Target, the ubiquitin-like domain of Dictyostelium discoideum ubiquilin: VKINIKSSTDNKFDVDVELGITVADFKKVIATKCSIPADQQRIIYSGRILKDHQTLDEIKIQDGHTVHLVKGAAPP

Starting antibody Fv: VH: QVQLVQSGAEVKKPGASVKVSCKAFGYISTNSDTHWVRQAPGQGLEWVGWIYPKSGATRYAQKFQGRVTMTRDTSISTAYMELSRLRSDDTAVYYCAREDFDAIPYDYSWGQGTMVTVSS VL: DIQMTQSPSSVSASVGDRVTIACQASQYYSDFVNWYQQRPGKAPQLLIYAASNLQSGVPSRFSGSGSGTDFTLTINSLQPEDFATYYCQQEGDYWLTFGGGTKLEIK

Backbone model:
Amino acid sequence: VKINIKSSTDNKFDVDVELGITVADFKKVIATKCSIPADQQRIIYSGRILKDHQTLDEIKIQDGHTVHLVKGAAPP
Amino acid sequence: QVQLVQSGAEVKKPGASVKVSCKAFGYISTNSDTHWVRQAPGQGLEWVGWIYPKSGATRYAQKFQGRVTMTRDTSISTAYMELSRLRSDDTAVYYCAREDFDAIPYDYSWGQGTMVTVSS
Amino acid sequence: DIQMTQSPSSVSASVGDRVTIACQASQYYSDFVNWYQQRPGKAPQLLIYAASNLQSGVPSRFSGSGSGTDFTLTINSLQPEDFATYYCQQEGDYWLTFGGGTKLEIK
Repeated sequence: VKINIKSSTDNKFDVDVELGITVADFKKVIATKCSIPADQQRIIYSGRILKDHQTLDEIKIQDGHTVHLVKGAAPP
Repeated sequence: QVQLVQSGAEVKKPGASVKVSCKAFGYISTNSDTHWVRQAPGQGLEWVGWIYPKSGATRYAQKFQGRVTMTRDTSISTAYMELSRLRSDDTAVYYCAREDFDAIPYDYSWGQGTMVTVSS
Repeated sequence: DIQMTQSPSSVSASVGDRVTIACQASQYYSDFVNWYQQRPGKAPQLLIYAASNLQSGVPSRFSGSGSGTDFTLTINSLQPEDFATYYCQQEGDYWLTFGGGTKLEIK
């Protein structure tokens, strides 16, 4: 499915992913399309920060939905 | 709506292990994490780790890596935290807390706490 | 490593006073900072989530604000039941970090 990415740096793009993947893997796909490394990505959907171990279908993201991407500090 | 009930207080000697349980009652979403947080007497809150009961995936704070094991039994809606090689500075109240990712409004429920005393 | 620094560590105030408690992250991670109230002998209870959202059942005299690395909890017109310890907490995408706590005592 196609997921729209709104980056805090005004970059807008989309990625095509299967909904069975984890958020951690989703971040890796996003990193191929922008300069933010996966470990510095904070993804916000429906007013919540997404957890790395969740799958996109558990979060209930659907084709054509939009997530917000914010760059943050790398975790320790 | 969800209530978390923890196992009773424990007294242990240094070098022993302790296993604390946290049983959930009421509506239980599978899309949730169970966190463990401890508090030494007169001290602040310290995150120990989480378990995702649906998959069994875990993450532990670096301080506890190698000494803590979190498990669950989904058939009885119960999470467990086991801490090994106990020291006197492990004396604390251990809380479970459930973060429900599906709740509207936001829900972060806490158990009553389990006092673990480690004395020589 | 992200550390949450609360200030002050304790404060004495009177019923009816306005109190502001600060929480500072050592680095920007996200604006998902929660605030908890803990009464003596009780488990913590969530007051504010995602910096400024009031949890259901929490009196409107509580408010949260902030973004980036600086977050605040404000209690307007203190009540006797508000004398407790308050914690901020950074919510990560796979970890949590708590501030050191602020003990609010009756003057």

The site spanned strand residues R42, I44 and V70, the loop from S46 to Q54, nearby K27, E58 and K60, and the C-terminal tail. The heavy chain faced mainly R48, K51, H53 and E58, and the light chain lay across the strands, part of the loop and the tail. Binder residues carry the prefix H: (heavy) or L: (light), target residues carry none, and numbering is sequential along each chain.

All structures were predicted, and the effect of each substitution was inferred from computation rather than measured. Each variant was ranked against the parent sequence, the best design up to that step.

In step 1, the predicted effect of H:F101L in CDR-H3 was stronger binding. Leucine kept the phenylalanine's contacts with K51 and Q54 and added a backbone hydrogen bond to R48. The smaller side chain may have let the main chain settle closer to the target. H:F101L was carried forward.

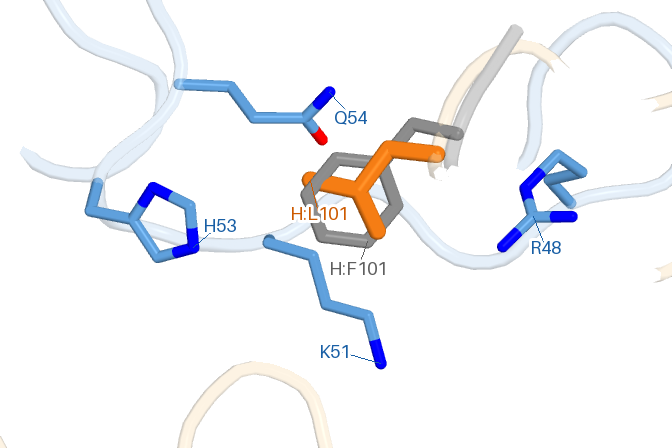
H:F101L beside R48, K51, H53 and Q54, with the old side chain in gray, the new one in orange and target residues in blue. Only one of the repeated predictions is pictured each time, with dashes for its possible hydrogen bonds; the text goes by what most predictions agree on, which may be fewer bonds.

Step 2 tried H:L101P; modelled binding dropped sharply. No reliable pose was obtained. Proline lacks an amide hydrogen and restricts the backbone, so it may have disrupted the loop shape that placed leucine against R48, K51 and Q54. Leucine was retained.

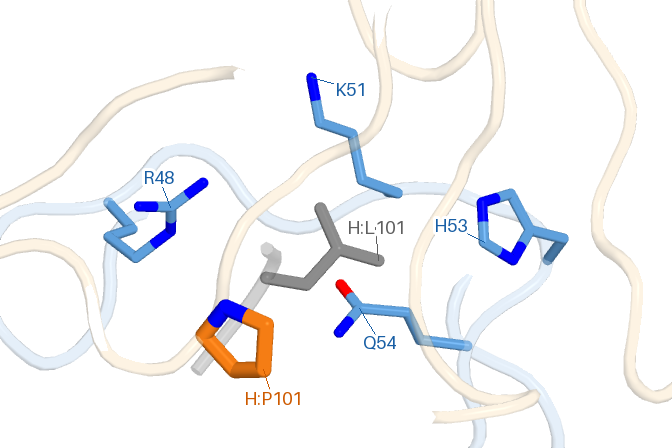
H:L101P overlaid on the parent pose, with R48, K51, H53 and Q54.

Step 3 concerned L:D93Y in CDR-L3, for which predicted binding worsened greatly. Aspartate had formed a salt bridge with K27 and a main-chain hydrogen bond with D52, despite lying near that residue's negative charge. Tyrosine lost both, instead resting against K27 and R42 and hydrogen bonding to R42 and the Q41 backbone. Its bulk may have displaced the loop from D52, and it was not kept.

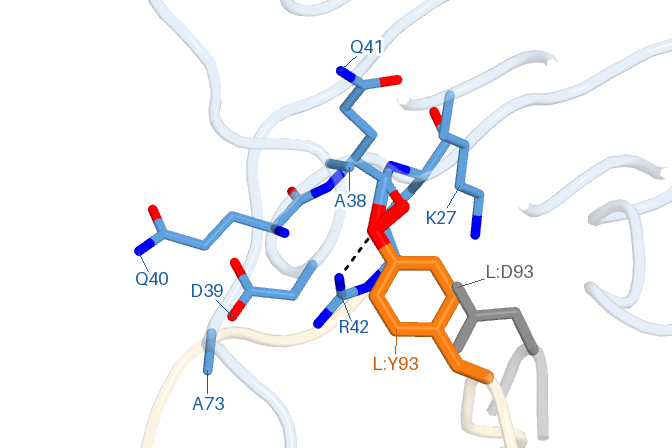
L:D93Y with K27, Q41, R42 and neighbouring target residues.

In step 4, the expected effect of H:Y52A in CDR-H2 was weaker binding. Tyrosine had lain against H53 and E58 and hydrogen bonded to E58, whereas alanine reached only H53. The bond from the H:L101 backbone to R48 also disappeared. The ring and hydroxyl apparently helped bridge H53 and E58, and tyrosine stayed.

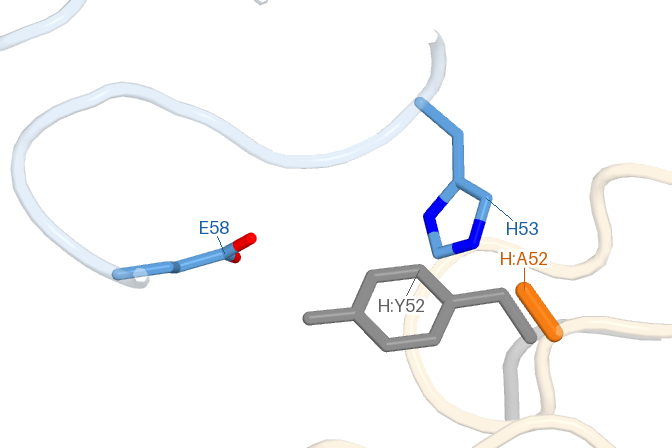
H:Y52A with H53 and E58.

Step 5 tested L:E91R in CDR-L3; binding fell steeply, according to the model. Glutamate had paired with K51, and the variant could not be placed with confidence. Arginine probably turned that attraction into repulsion. The parent sequence was unchanged.

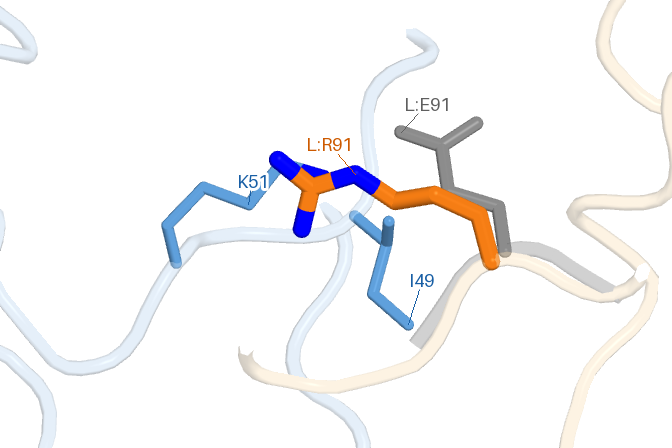
L:E91R superimposed on the parent pose, with I49 and K51.

Step 6 examined L:D93P, for which predicted binding improved. Proline gave up the K27 salt bridge but preserved the main-chain bond with D52 and fitted against R42 and I49. Elsewhere, L:I2 met P75, L:Y28 met K71, and L:Y94 bonded to the D39 backbone. Tyrosine had also removed the negative charge near D52, so proline's advantage plausibly lay in doing so with a compact ring that left the backbone pairing intact. L:D93P joined the parent sequence.

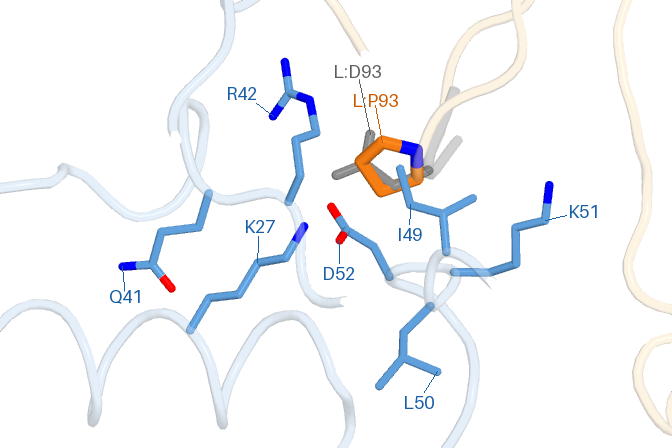
L:D93P among K27, R42, I49, D52 and adjacent residues.

In step 7, the predicted effect of L:Y94S in CDR-L3 was much weaker binding. Tyrosine had rested on P75 and hydrogen bonded to the backbones of D39 and P75; serine merely grazed D52. L:I2 and L:Y29 also lost P75, and L:Y28 lost K71, suggesting that the ring helped hold the target's tail against the light chain. Tyrosine was kept.

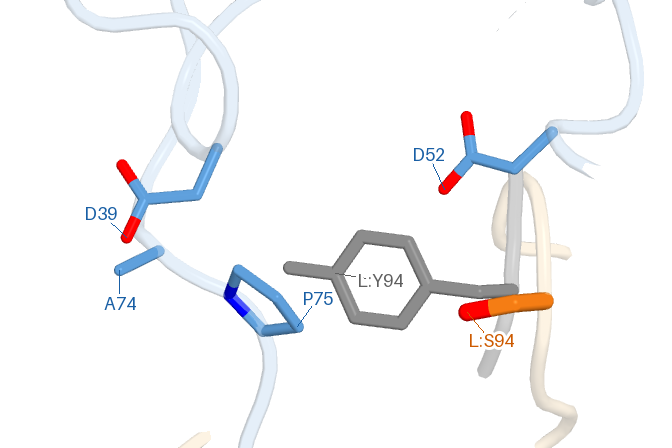
L:Y94S with D39, D52, A74 and P75.

Step 8 tried H:A57K in CDR-H2; modelled binding rose. Both residues made only marginal contact with H53, so local contacts did not explain the gain. Farther away, L:Y29 exchanged packing against R42 and P75 for A73, L:W95 reached R42, and L:Y94 lost its bond to D39. H:A57K was carried forward.

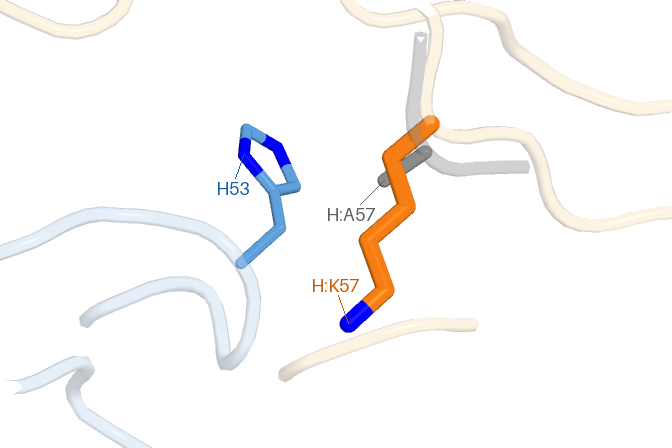
H:A57K beside H53.

Step 9 concerned the reversion L:P93D, for which computed binding worsened markedly. Aspartate kept the main-chain bond with D52, touched I49 and formed salt bridges with K27 and R42, but again placed like charges together at D52. Other light-chain residues gained contacts, while H:Y52 and H:K54 no longer packed against E58, nor H:I104 against R48. The salt bridges apparently could not offset the repulsion and the loss of proline's rigidity. Proline remained.

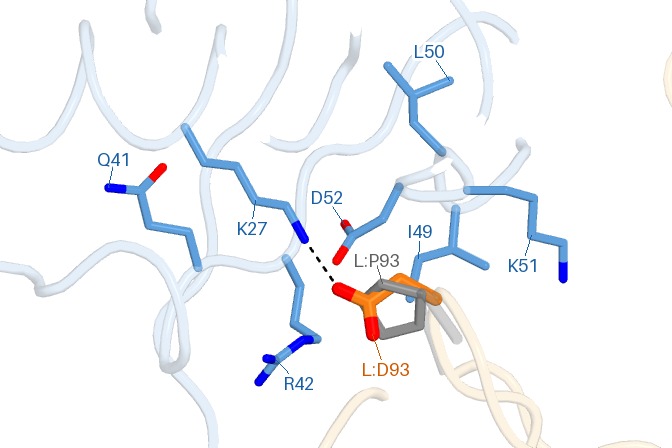
L:P93D with K27, R42, I49, D52 and their neighbours.

In step 10, the expected effect of L:P93K was far weaker binding. The model gave no dependable pose to compare with proline's contacts at R42 and D52. Although lysine could complement D52, its long, positive side chain may have been unwelcome beside K27 and R42. It was not adopted.

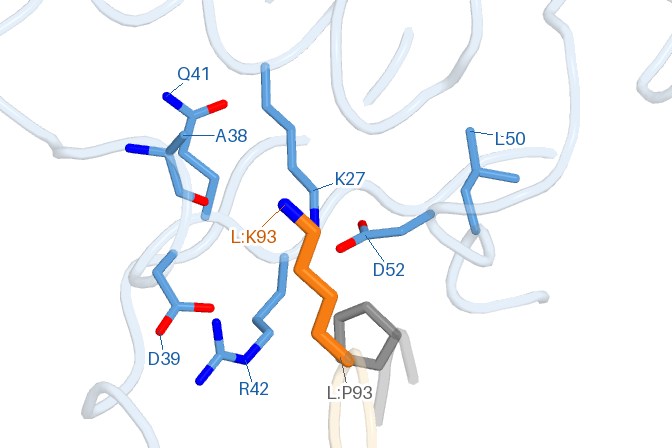
L:P93K overlaid on the parent pose, near K27, D39, R42 and D52.

Step 11 tested H:A103G in CDR-H3; predicted binding dropped substantially. The backbone hydrogen bond to R48 survived, but surrounding contacts shifted. H:L101 lost K51 and Q54, and H:I104 lost R48, while H:E99 and H:P105 moved against R48 and H:N31 against E58. Glycine's flexibility may have loosened a favourable loop conformation. Alanine was retained.

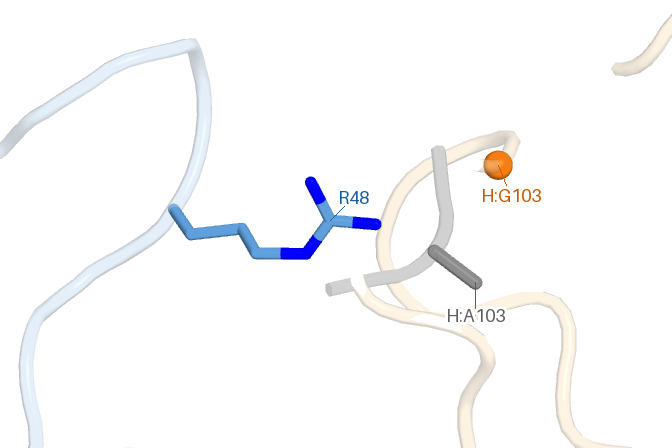
H:A103G beside R48.

Step 12 examined L:Y28L in CDR-L1, for which modelled binding worsened greatly. Leucine preserved the main-chain bond with A73 but none of the tyrosine's packing along V70, K71 and G72. L:E91 gained packing against K51, while H:K54 lost it at E58 and H:I104 at R48. A broad ring probably covered this extended stretch better than a branched side chain could, and tyrosine stayed.

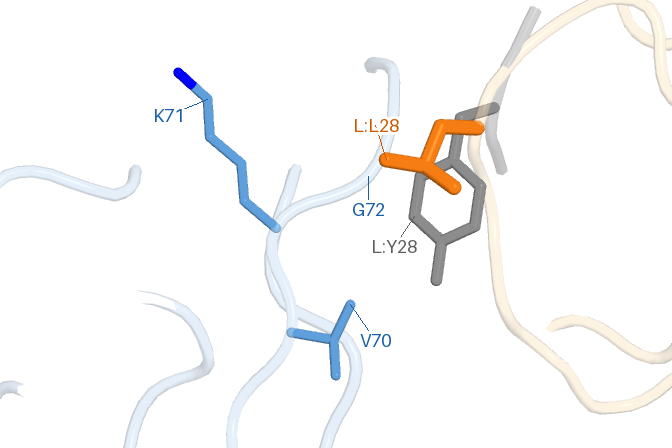
L:Y28L with V70, K71 and G72.

In step 13, the computed effect of L:Q27R in CDR-L1 was much weaker binding. Glutamine and arginine both lay against A73, and the contacts offered no explanation for the decline. The parent sequence stood.

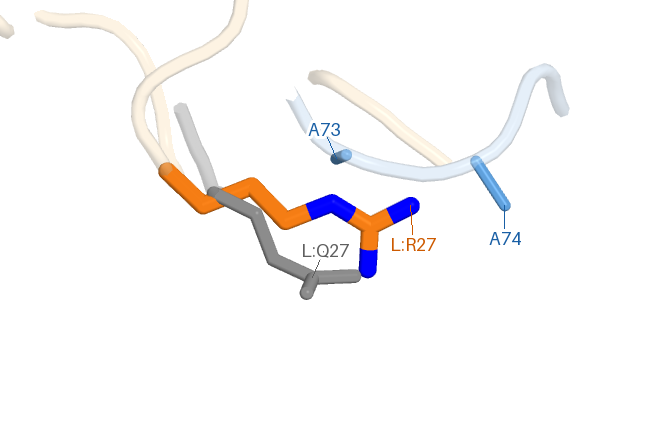
L:Q27R with A73 and A74.

Step 14 tried H:D102K in CDR-H3; binding held about steady, according to the model. The salt bridge with K60 gave way to neighbouring positive charges, and H:D33 lost its packing against H53, while L:E91 gained a salt bridge with R48. Either the K60 pair contributed little, as is common for solvent-exposed charges, or the new pair compensated. Aspartate was kept.

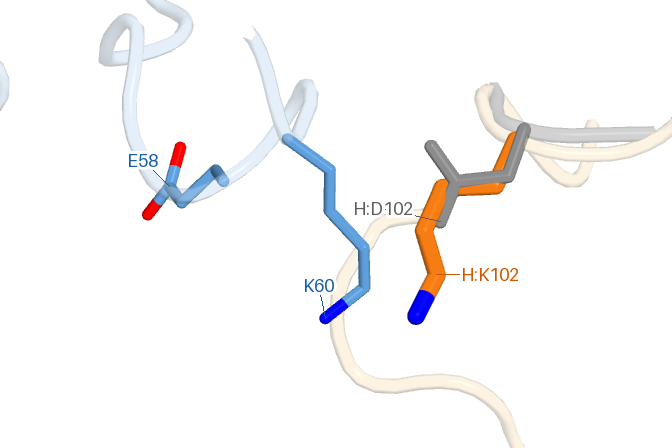
H:D102K with E58 and K60.

Step 15 concerned H:I104D in CDR-H3, for which predicted binding worsened sharply. Isoleucine had leaned on R48, whereas aspartate made no persistent target contact despite its complementary charge. Packing was also lost between H:D33 and H53, L:I2 and P75, and L:Y29 and A73. This position seemed better suited to nonpolar contact with the arginine than to ion pairing, and isoleucine remained.

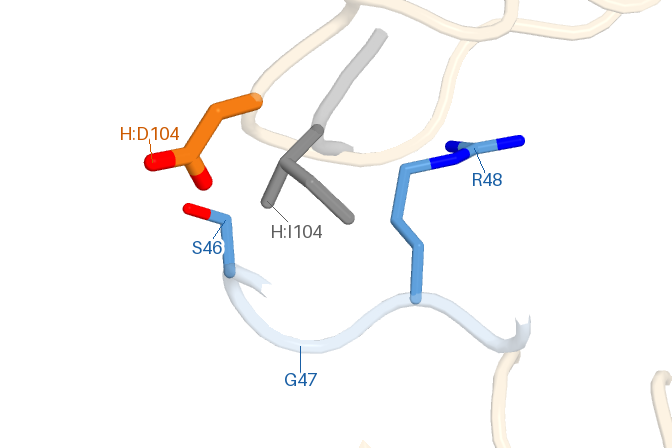
H:I104D with S46, G47 and R48.

The highest-ranked variant combined H:F101L, H:A57K and L:D93P. Its interface was modelled with confidence, and its predicted binding was far better than that of the starting Fv. Its sequence was: VH: QVQLVQSGAEVKKPGASVKVSCKAFGYISTNSDTHWVRQAPGQGLEWVGWIYPKSGKTRYAQKFQGRVTMTRDTSISTAYMELSRLRSDDTAVYYCAREDLDAIPYDYSWGQGTMVTVSS VL: DIQMTQSPSSVSASVGDRVTIACQASQYYSDFVNWYQQRPGKAPQLLIYAASNLQSGVPSRFSGSGSGTDFTLTINSLQPEDFATYYCQQEGPYWLTFGGGTKLEIK

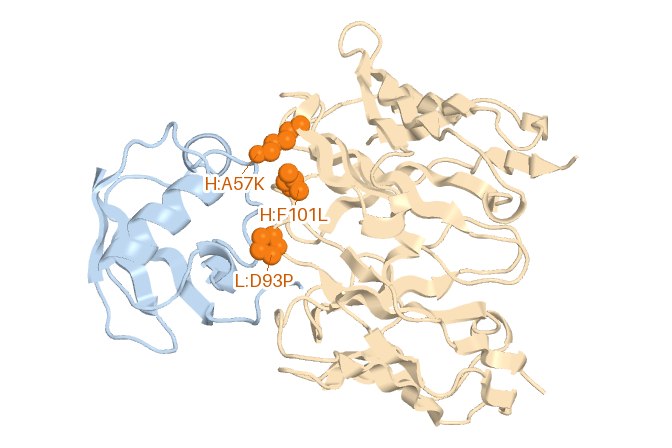
The final complex, with the target in pale blue, the binder in pale orange and the side chains of H:K57, H:L101 and L:P93 as orange spheres.

Overall, the predictions favoured a binder that held the R48 to Q54 segment through backbone hydrogen bonds and close packing. Leucine was preferred at H:101, alanine at H:103, isoleucine at H:104 and compact, uncharged proline at L:93, with an acidic L:E91 facing K51. Tyrosines were favoured at H:52 against H53 and E58, at L:28 along V70 to G72, and at L:94 against P75. H:W50 on H53 and L:F32 on I44 and I49 added aromatic contacts but were never varied. Lysine was preferred to alanine at H:57 for unclear reasons, and H:102 tolerated either charge. The predictions disfavoured replacing those tyrosines with smaller residues, proline at H:101, glycine at H:103, aspartate at H:104, arginine at L:27 or L:91, and bulky or charged side chains at L:93.